Editing a nanobody against a DUF3806 domain-containing protein

The target was a DUF3806 domain-containing protein from Gammaproteobacteria: MSVSGSELKQLMIDTAADASAYAAEEFAATLDQSVESLETVDQLILQAREKYGQDIHNSEIIFTLCNMFGAYVGEIFRNQYGGTWVYDASDNQAPSVFLQKGEYTFAFAGIIYQRLINDQTLSVRRYYEEAVTNAVPKQ

The starting nanobody, numbered sequentially rather than by an antibody scheme, was: QVQLVESGGALVQPGGSLRLSCAASGFTFGGFAMRWYRQAPGKEREWVAGMLPGFGLTSYEDSVKGRFTISRDDARNTVYLQMNSLKPEDTAVYYCNVFSDGFYWGQGTQVTVSS

Co-folded model of the target and the binder:
């Protein structure tokens, strides 16, 4: 059960497309791969919380939302600045999929989880901008 | 240990139908995202159909819309792909996929559409 680099890339592209399909079908919202759409992701997370109520704590819903929105955010980063998707299942208690850019690794699904479950004041868009600042030097 | 096993692939004439199955062990599909992919000889693996059961959403690649239907049977822990009006360009190895706490794949089932 190994995943090649090109295989993982395609899986993350397809998973990001799931986020766009979910946004359009469930909330009539457009996710267009722009950085600006990360504000829409921030709102969609809150809307999902309202929709599911206590069911938001169901692990299947959590994994699905985190994986698809995490892939969406990561694909925006990768399309703008590059980077490589990495699969590492060596720690059962940590995220298994990361975007690696140089010396930095980003678990975008993790920030989705934090906003979804623990702290609704955390912004996905702000996290993205911080990731860019850290991993992509300005000139 | 999670295993996904595809079955139902066969040689079929154009216009024919097949139903593929993906049975899970060591894992319950539940509300996790489930997908079918296919890979034709010499080509990259491509997405065919997906299902987000907890959200009431199914989706299909444009060339299979109206011909293929993804579904599941929770009692049998099995996902299906009903393929109708098969064409030679549908010839491929078909894989099922789940993304949960990791990525899980089956080993694939061969579908060949040839006159």
């Amino acid at each position: 059960m190994s995943v090649s680099g090109s295989e993982l890339k395609q899986l993350m592209i397809d998973t990001a497309a799931d986020a766009s399909a979910y946004a359009a079908e469930e909330f009539a919202a457009t996710l267009d791969q722009s950085v600006e759409s990360l504000e829409t992701v921030d709102q969609l997370i809150l809307q999902a919380r309202e929709k599911y109520g206590q069911d938001i704590h169901n692990s299947e819903i959590i994994f699905t939302l985190c994986n698809m929105f995490g892939a969406y955010v990561g694909e925006i980063f990768r399309n703008q600045y590059g980077g490589t998707w990495v699969y590492d299942a060596s720690d059962n208690q940590a995220p298994s999929v990361f975007l690696q850019k140089g010396e930095y690794t980003f678990a975008f699904a993790g920030i989705i989880y934090q906003r979804l479950i623990n702290d609704q004041t955390l912004s996905v868009r702000r996290y993205y901008e911080e990731a860019v600042t850290n991993a992509v030097p300005k000139q | 240990q999670v295993q996904l096993v595809e079955s139902g692939g066969a040689l079929v004439q154009p216009g024919g139908s097949l139903r593929l199955s993906c049975a899970a062990s060591g894992f319950t599909f539940g509300g996790f995202a489930m997908r079918w992919y296919r890979q034709a000889p010499g080509k990259e693996r491509e997405w065919v159909a997906g299902m987000l059961p907890g959200f009431g959403l199914t989706s299909y690649e444009d060339s299979v819309k109206g011909r293929f239907t993804i579904s599941r049977d929770d009692a049998r822990n099995t996902v299906y792909l009903q393929m109708n009006s098969l064409k030679p360009e549908d010839t491929a190895v078909y894989y099922c996929n789940v993304f949960s706490d990791g990525f899980y794949w089956g080993q694939g089932t061969q579908v060949t559409v040839s006159s």

All structures and changes in binding described here were predicted by a computational model, not measured.

The first variant combined S100V and F103Y in CDR3, and predicted binding was greatly reduced. The backbone of S100 had hydrogen-bonded to target N67, while F103 lay against target L8, L11, M12, Y87 and V97. A tyrosine hydroxyl may suit that largely nonpolar patch poorly, but the variant had no reliable pose and the edits could not be separated. The starting design remained the current lead.

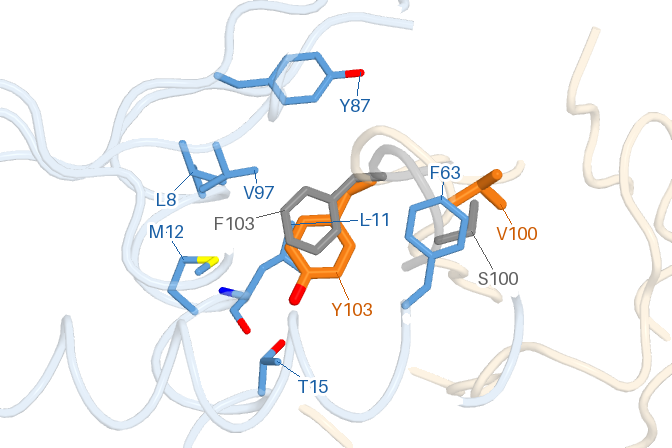
F103Y and S100V are overlaid on the earlier pose near target L11, F63 and Y87, with old side chains gray, new ones orange and target residues blue. Only one of the repeated predictions is pictured each time, with dashes for its possible hydrogen bonds; the description keeps to bonds found in a majority of the models.

S59R in CDR2, together with F99W in CDR3, improved predicted binding. Serine had made no stable contact, whereas R59 formed a salt bridge with target D18, hydrogen-bonded to the backbone of target D14 and rested against target A17 and A21. The larger ring of W99 kept the contacts with target T15, N67 and V97 and added target M12 and F63. These gains apparently outweighed the loss of backbone hydrogen bonds from binder S100 and D101. Both edits entered the current lead.

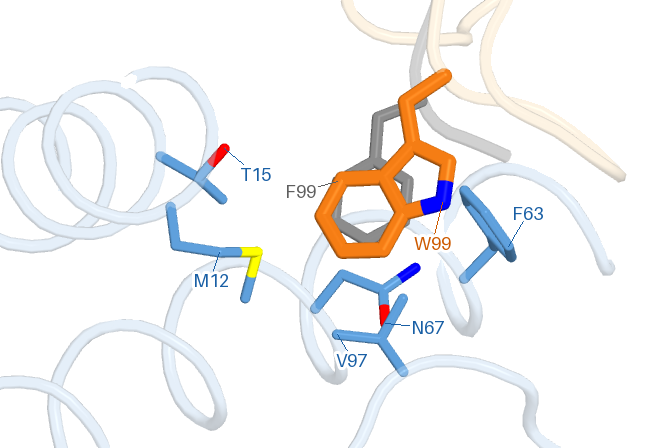
F99W is shown with target M12, T15, F63, N67 and V97.

Combining G31I and F32L in CDR1 with the reversion R59S caused a large predicted loss. In the current lead, the G31 backbone hydrogen-bonded to target E60, and F32 leaned on target E60 and F63. The variant altered both residues while removing the arginine's salt bridge. No dependable pose emerged to show which mattered most, and it was discarded.

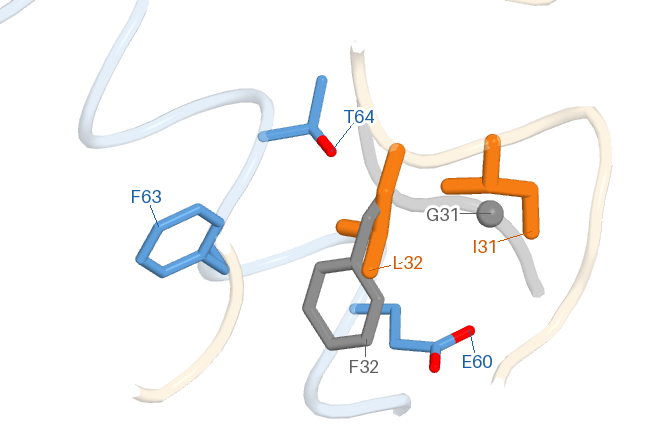
F32L and G31I appear beside target E60, F63 and T64.

With F55H in CDR2 and G102S in CDR3, predicted affinity decreased. F55 had nestled among target Y22, Y52, I61, T64 and L65, but the more polar histidine only grazed target E26 and K51. S102 gained a hydrogen bond to target Y87, which probably could not repay the lost hydrophobic packing. Neither edit was kept.

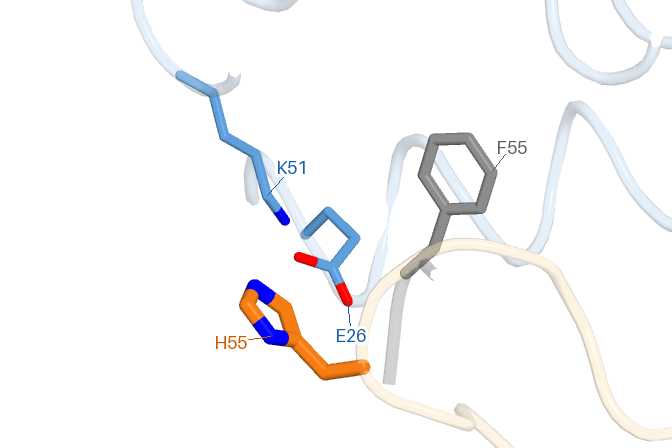
F55H is shown near target E26 and K51, with the old binder overlaid on the new pose.

Pairing F55H with the CDR3 edit N97E gave a much poorer predicted binder, which was also dropped. Besides replacing the well-packed phenylalanine, it put a negative charge where N97 had brushed the nonpolar target L11. Either could have been costly, though the pose was too uncertain to tell.

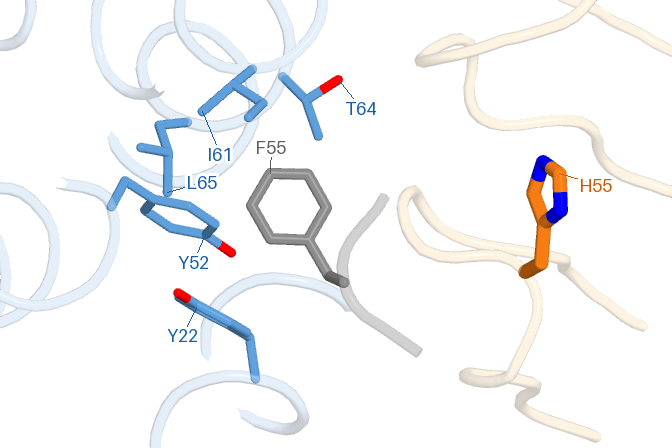
F55H is overlaid on the earlier pose among target Y22, Y52, I61, T64 and L65.

L52R in CDR2, with S100I and D101F in CDR3, was predicted to weaken binding. R52 retained the leucine's contact with target D18 and formed a salt bridge with target E25. I100 and F101, replacing residues that scarcely met the target, both reached target E60. However, the pose shifted, breaking the hydrogen bonds from binder G31 to target E60 and from binder Y37 to target D14. The new contacts seemed to come at the expense of established ones, and the current lead stood.

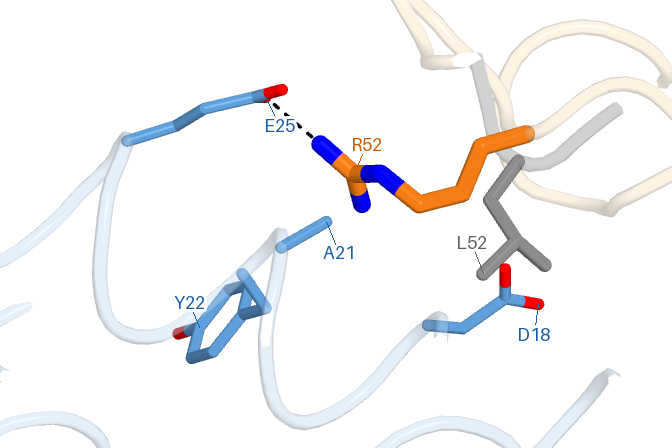
L52R appears with target D18, A21, Y22 and E25, with the old binder overlaid on the new pose.

The single CDR2 edit G54F left predicted binding essentially unchanged. Glycine had only skimmed target Y52, while phenylalanine lay against target E60 and I61. There was evidently room for a ring, but the added contact brought no clear benefit, and this variant was not adopted.

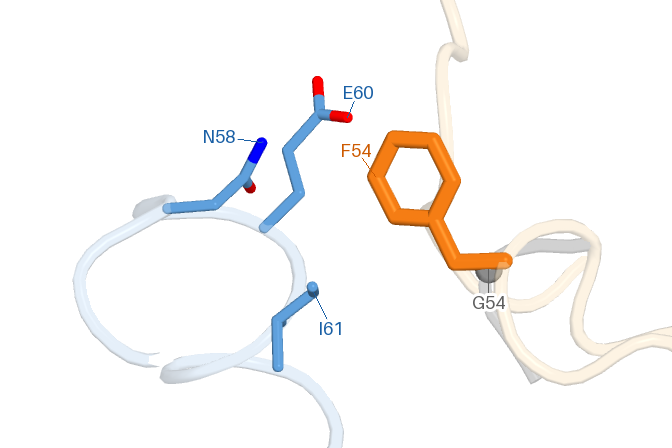
G54F is shown beside target N58, E60 and I61.

Predicted affinity decreased sharply with R59K and the CDR3 edit Y104M. Lysine preserves the positive charge but lacks arginine's broad guanidinium group, so it may have been less able to engage target D14 and D18 together. Y104 had no persistent target contact, although it could have supported its own loop. Without a credible pose the cause remained open, and both edits were rejected.

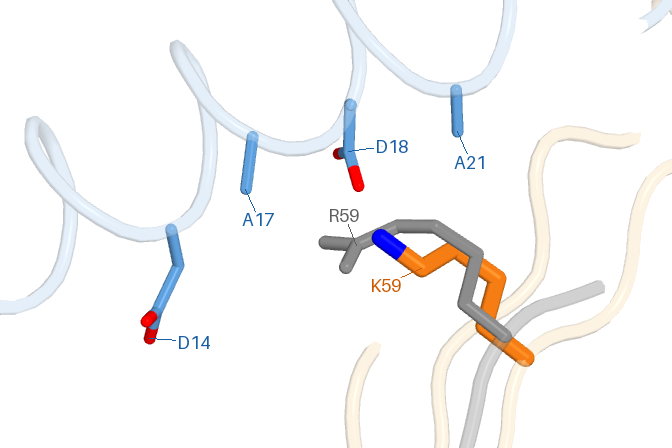
R59K appears with target D14, A17, D18 and A21.

F103I on its own produced a large predicted gain. Isoleucine gave up the ring's contacts with target L8 and V97, kept target L11 and Y87, reached target V3 and formed a backbone hydrogen bond to target Y87. Binder R35 and W99 also settled against target L11. A compact, branched hydrophobic side chain plausibly let this part of the interface seat more closely. This variant became the current lead.

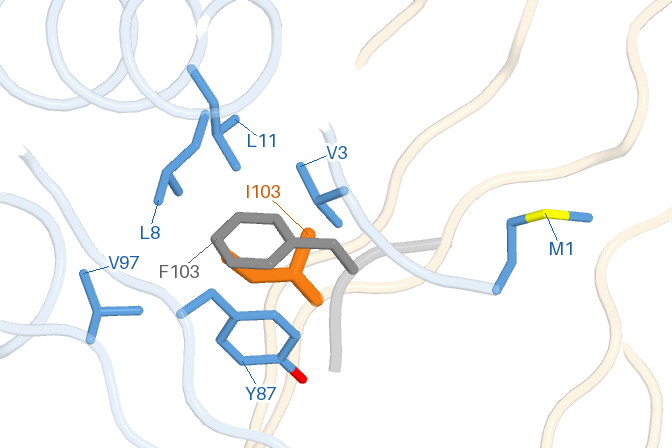
F103I is shown among target M1, V3, L8, L11, Y87 and V97.

G31N reduced predicted binding. Asparagine hydrogen-bonded to target E60 through its side chain, where glycine had used its backbone, and added a backbone bond to target T64. Meanwhile, binder F55 lost touch with target Y52, I61 and T64. The polar gains may have been paid for with hydrophobic packing in the neighboring loop, and glycine was retained.

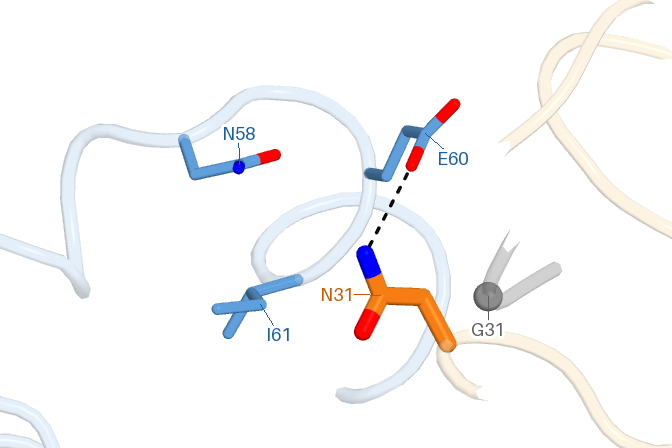
G31N appears near target N58, E60 and I61.

Made alone, the reversion R59S yielded a poorer predicted binder. The short serine hardly reached target D18, forfeiting the salt bridge, the bond to the target D14 backbone and the packing on target A17 and A21. This isolated the value of the arginine, whose length and charge appeared well matched to the acidic helix. R59 stayed.

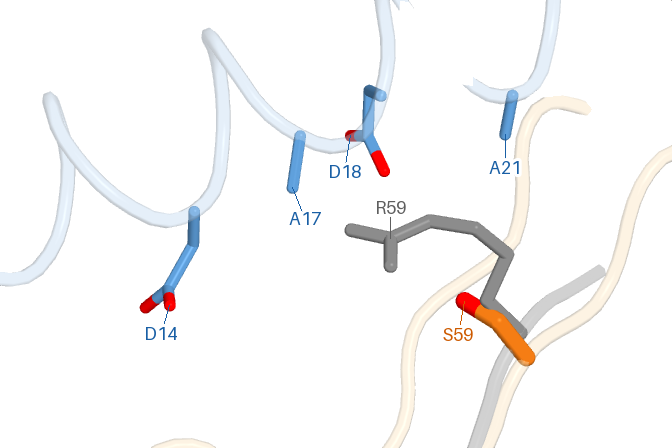
R59S is shown with target D14, A17, D18 and A21.

The combination of F55V, L57M and W99T led to a predicted loss. In CDR2, V55 kept target Y22, T64 and L65 but no longer reached target Y52 or I61, while M57 added target D18 and E25 to the leucine's contacts. T99 made only glancing contact where tryptophan had covered target L11, M12, T15, N67 and V97. Shrinking the side chains at 55 and 99 probably cost more than methionine supplied, and none of the edits was kept.

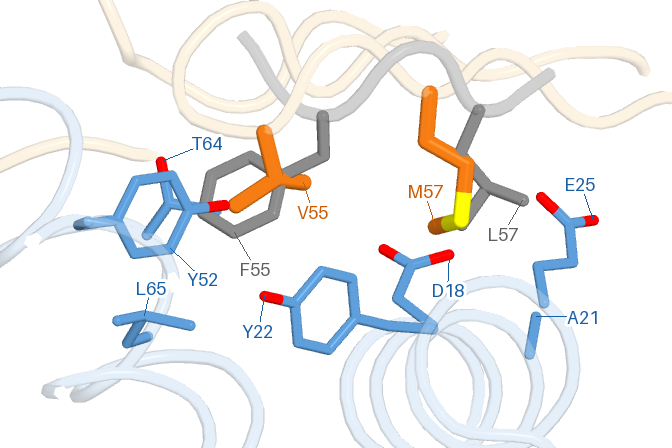
F55V and L57M appear with target D18, A21, Y22, E25, Y52, T64 and L65.

F32S, G54F and G102Y together were predicted to strengthen binding. S32 surrendered the ring's contacts with target E60 and F63, but F54 lay against target E60 and I61, and binder W99 regained target F63. Y102 rested on target A89 and P95, a loop surface that glycine had left almost uncovered. Since G54F alone had been neutral in an earlier design, the tyrosine was a plausible contributor, though it was not isolated. All three edits joined the current lead.

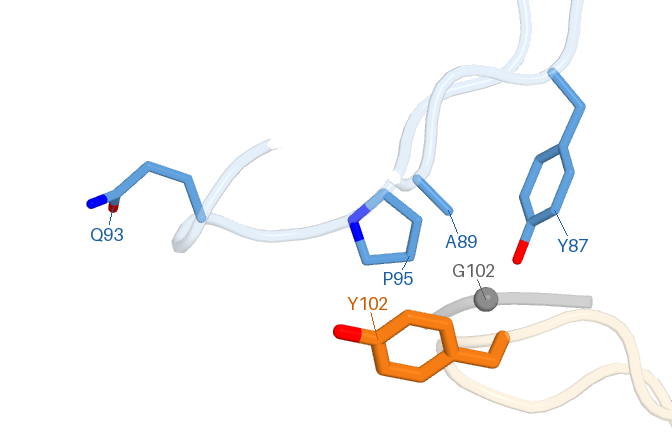
G102Y is shown near target Y87, A89, Q93 and P95.

Predicted binding was severely reduced by Y102G with I103H. These edits removed the ring from target A89 and P95 and placed a polar imidazole where isoleucine had met target V3, L11 and Y87. Loss of nonpolar packing was a reasonable explanation, but no trustworthy pose supported it. The current lead was retained.

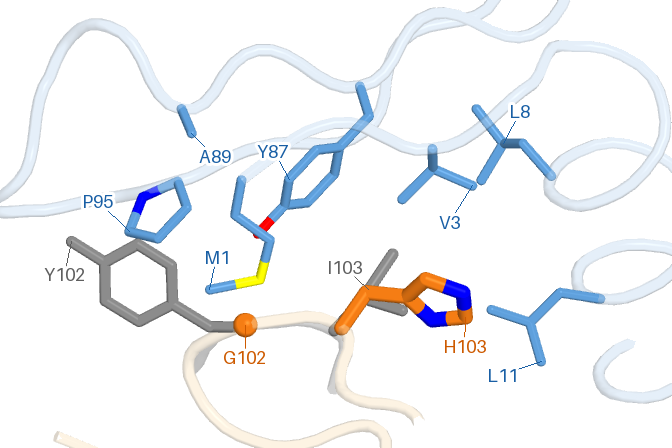
I103H and Y102G appear with target V3, L11, Y87, A89 and P95.

A variant carrying F55Y, R59S and I103N was a far poorer predicted binder and was set aside. It added a hydroxyl beside target L65 and M68, removed the salt bridge to target D18 and put an amide in place of the isoleucine against target L11. R59S was already known to be unfavorable, and with no reliable pose the shares of the other edits could not be judged.

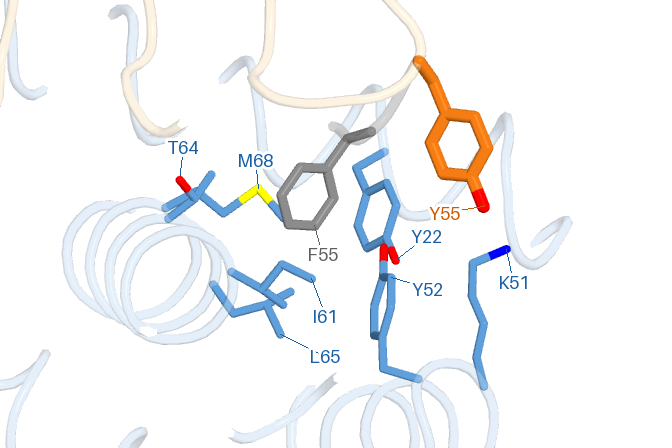
F55Y is overlaid on the earlier pose near target Y22, Y52, L65 and M68.

With F29L in CDR1 and F55L, predicted affinity increased. Binder position 29 only brushed target E60, before and after. L55 held target Y22, Y52, T64, L65 and M68 but lost target I61, and binder W99 lost target T15. The contacts did not explain the gain, although they suggested that position 55 did not require an aromatic ring. Both edits were carried forward.

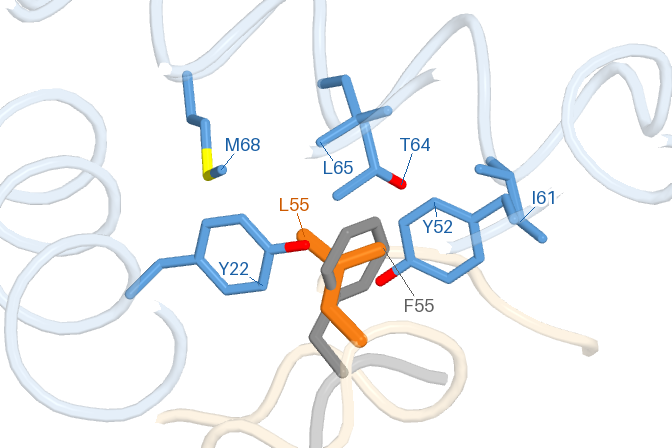
F55L is shown among target Y22, Y52, I61, T64, L65 and M68.

That variant was the best overall, a much better predicted binder than the start, with a confidently modelled interface. It carried F29L, F32S, G54F, F55L, S59R, F99W, G102Y and F103I: QVQLVESGGALVQPGGSLRLSCAASGFTLGGSAMRWYRQAPGKEREWVAGMLPFLGLTRYEDSVKGRFTISRDDARNTVYLQMNSLKPEDTAVYYCNVWSDYIYWGQGTQVTVSS

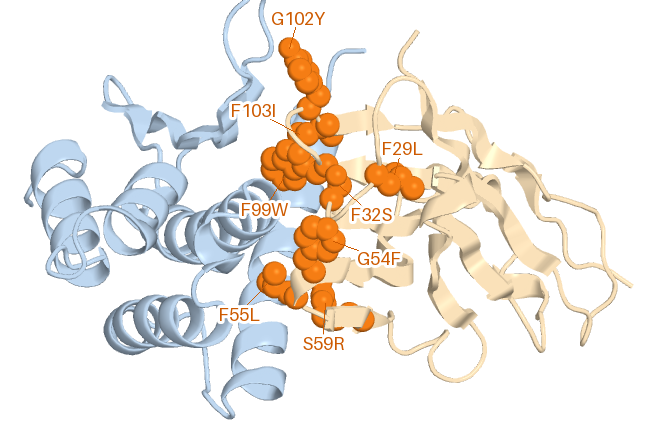
The final complex shows the target in pale blue, the binder in pale orange and side chains that differ from the start as orange spheres.

Against this target, the predictions favored hydrophobic packing alongside polar contacts to an acidic helix. The clearest preferences, each tested by a single edit, were isoleucine at binder position 103, against target V3, L11 and Y87, and arginine at 59, engaging target D14 and D18. Combined edits also favored tryptophan at 99 over target L11, M12, F63 and V97, leucine at 55 among target Y22, Y52, L65 and M68, and tyrosine at 102 on target A89 and P95. The unedited binder residues R35, Y37 and R45 supplied polar contacts to target D18, D14 and E7, respectively.

The predictions argued for keeping glycine at binder position 31 and against shortening the arginine at 59. More polar side chains at 55, 99 or 103 appeared only in poorer variants, though always with other edits. Extra hydrogen bonds or salt bridges were not favored when they came with a shifted pose or lost hydrophobic packing.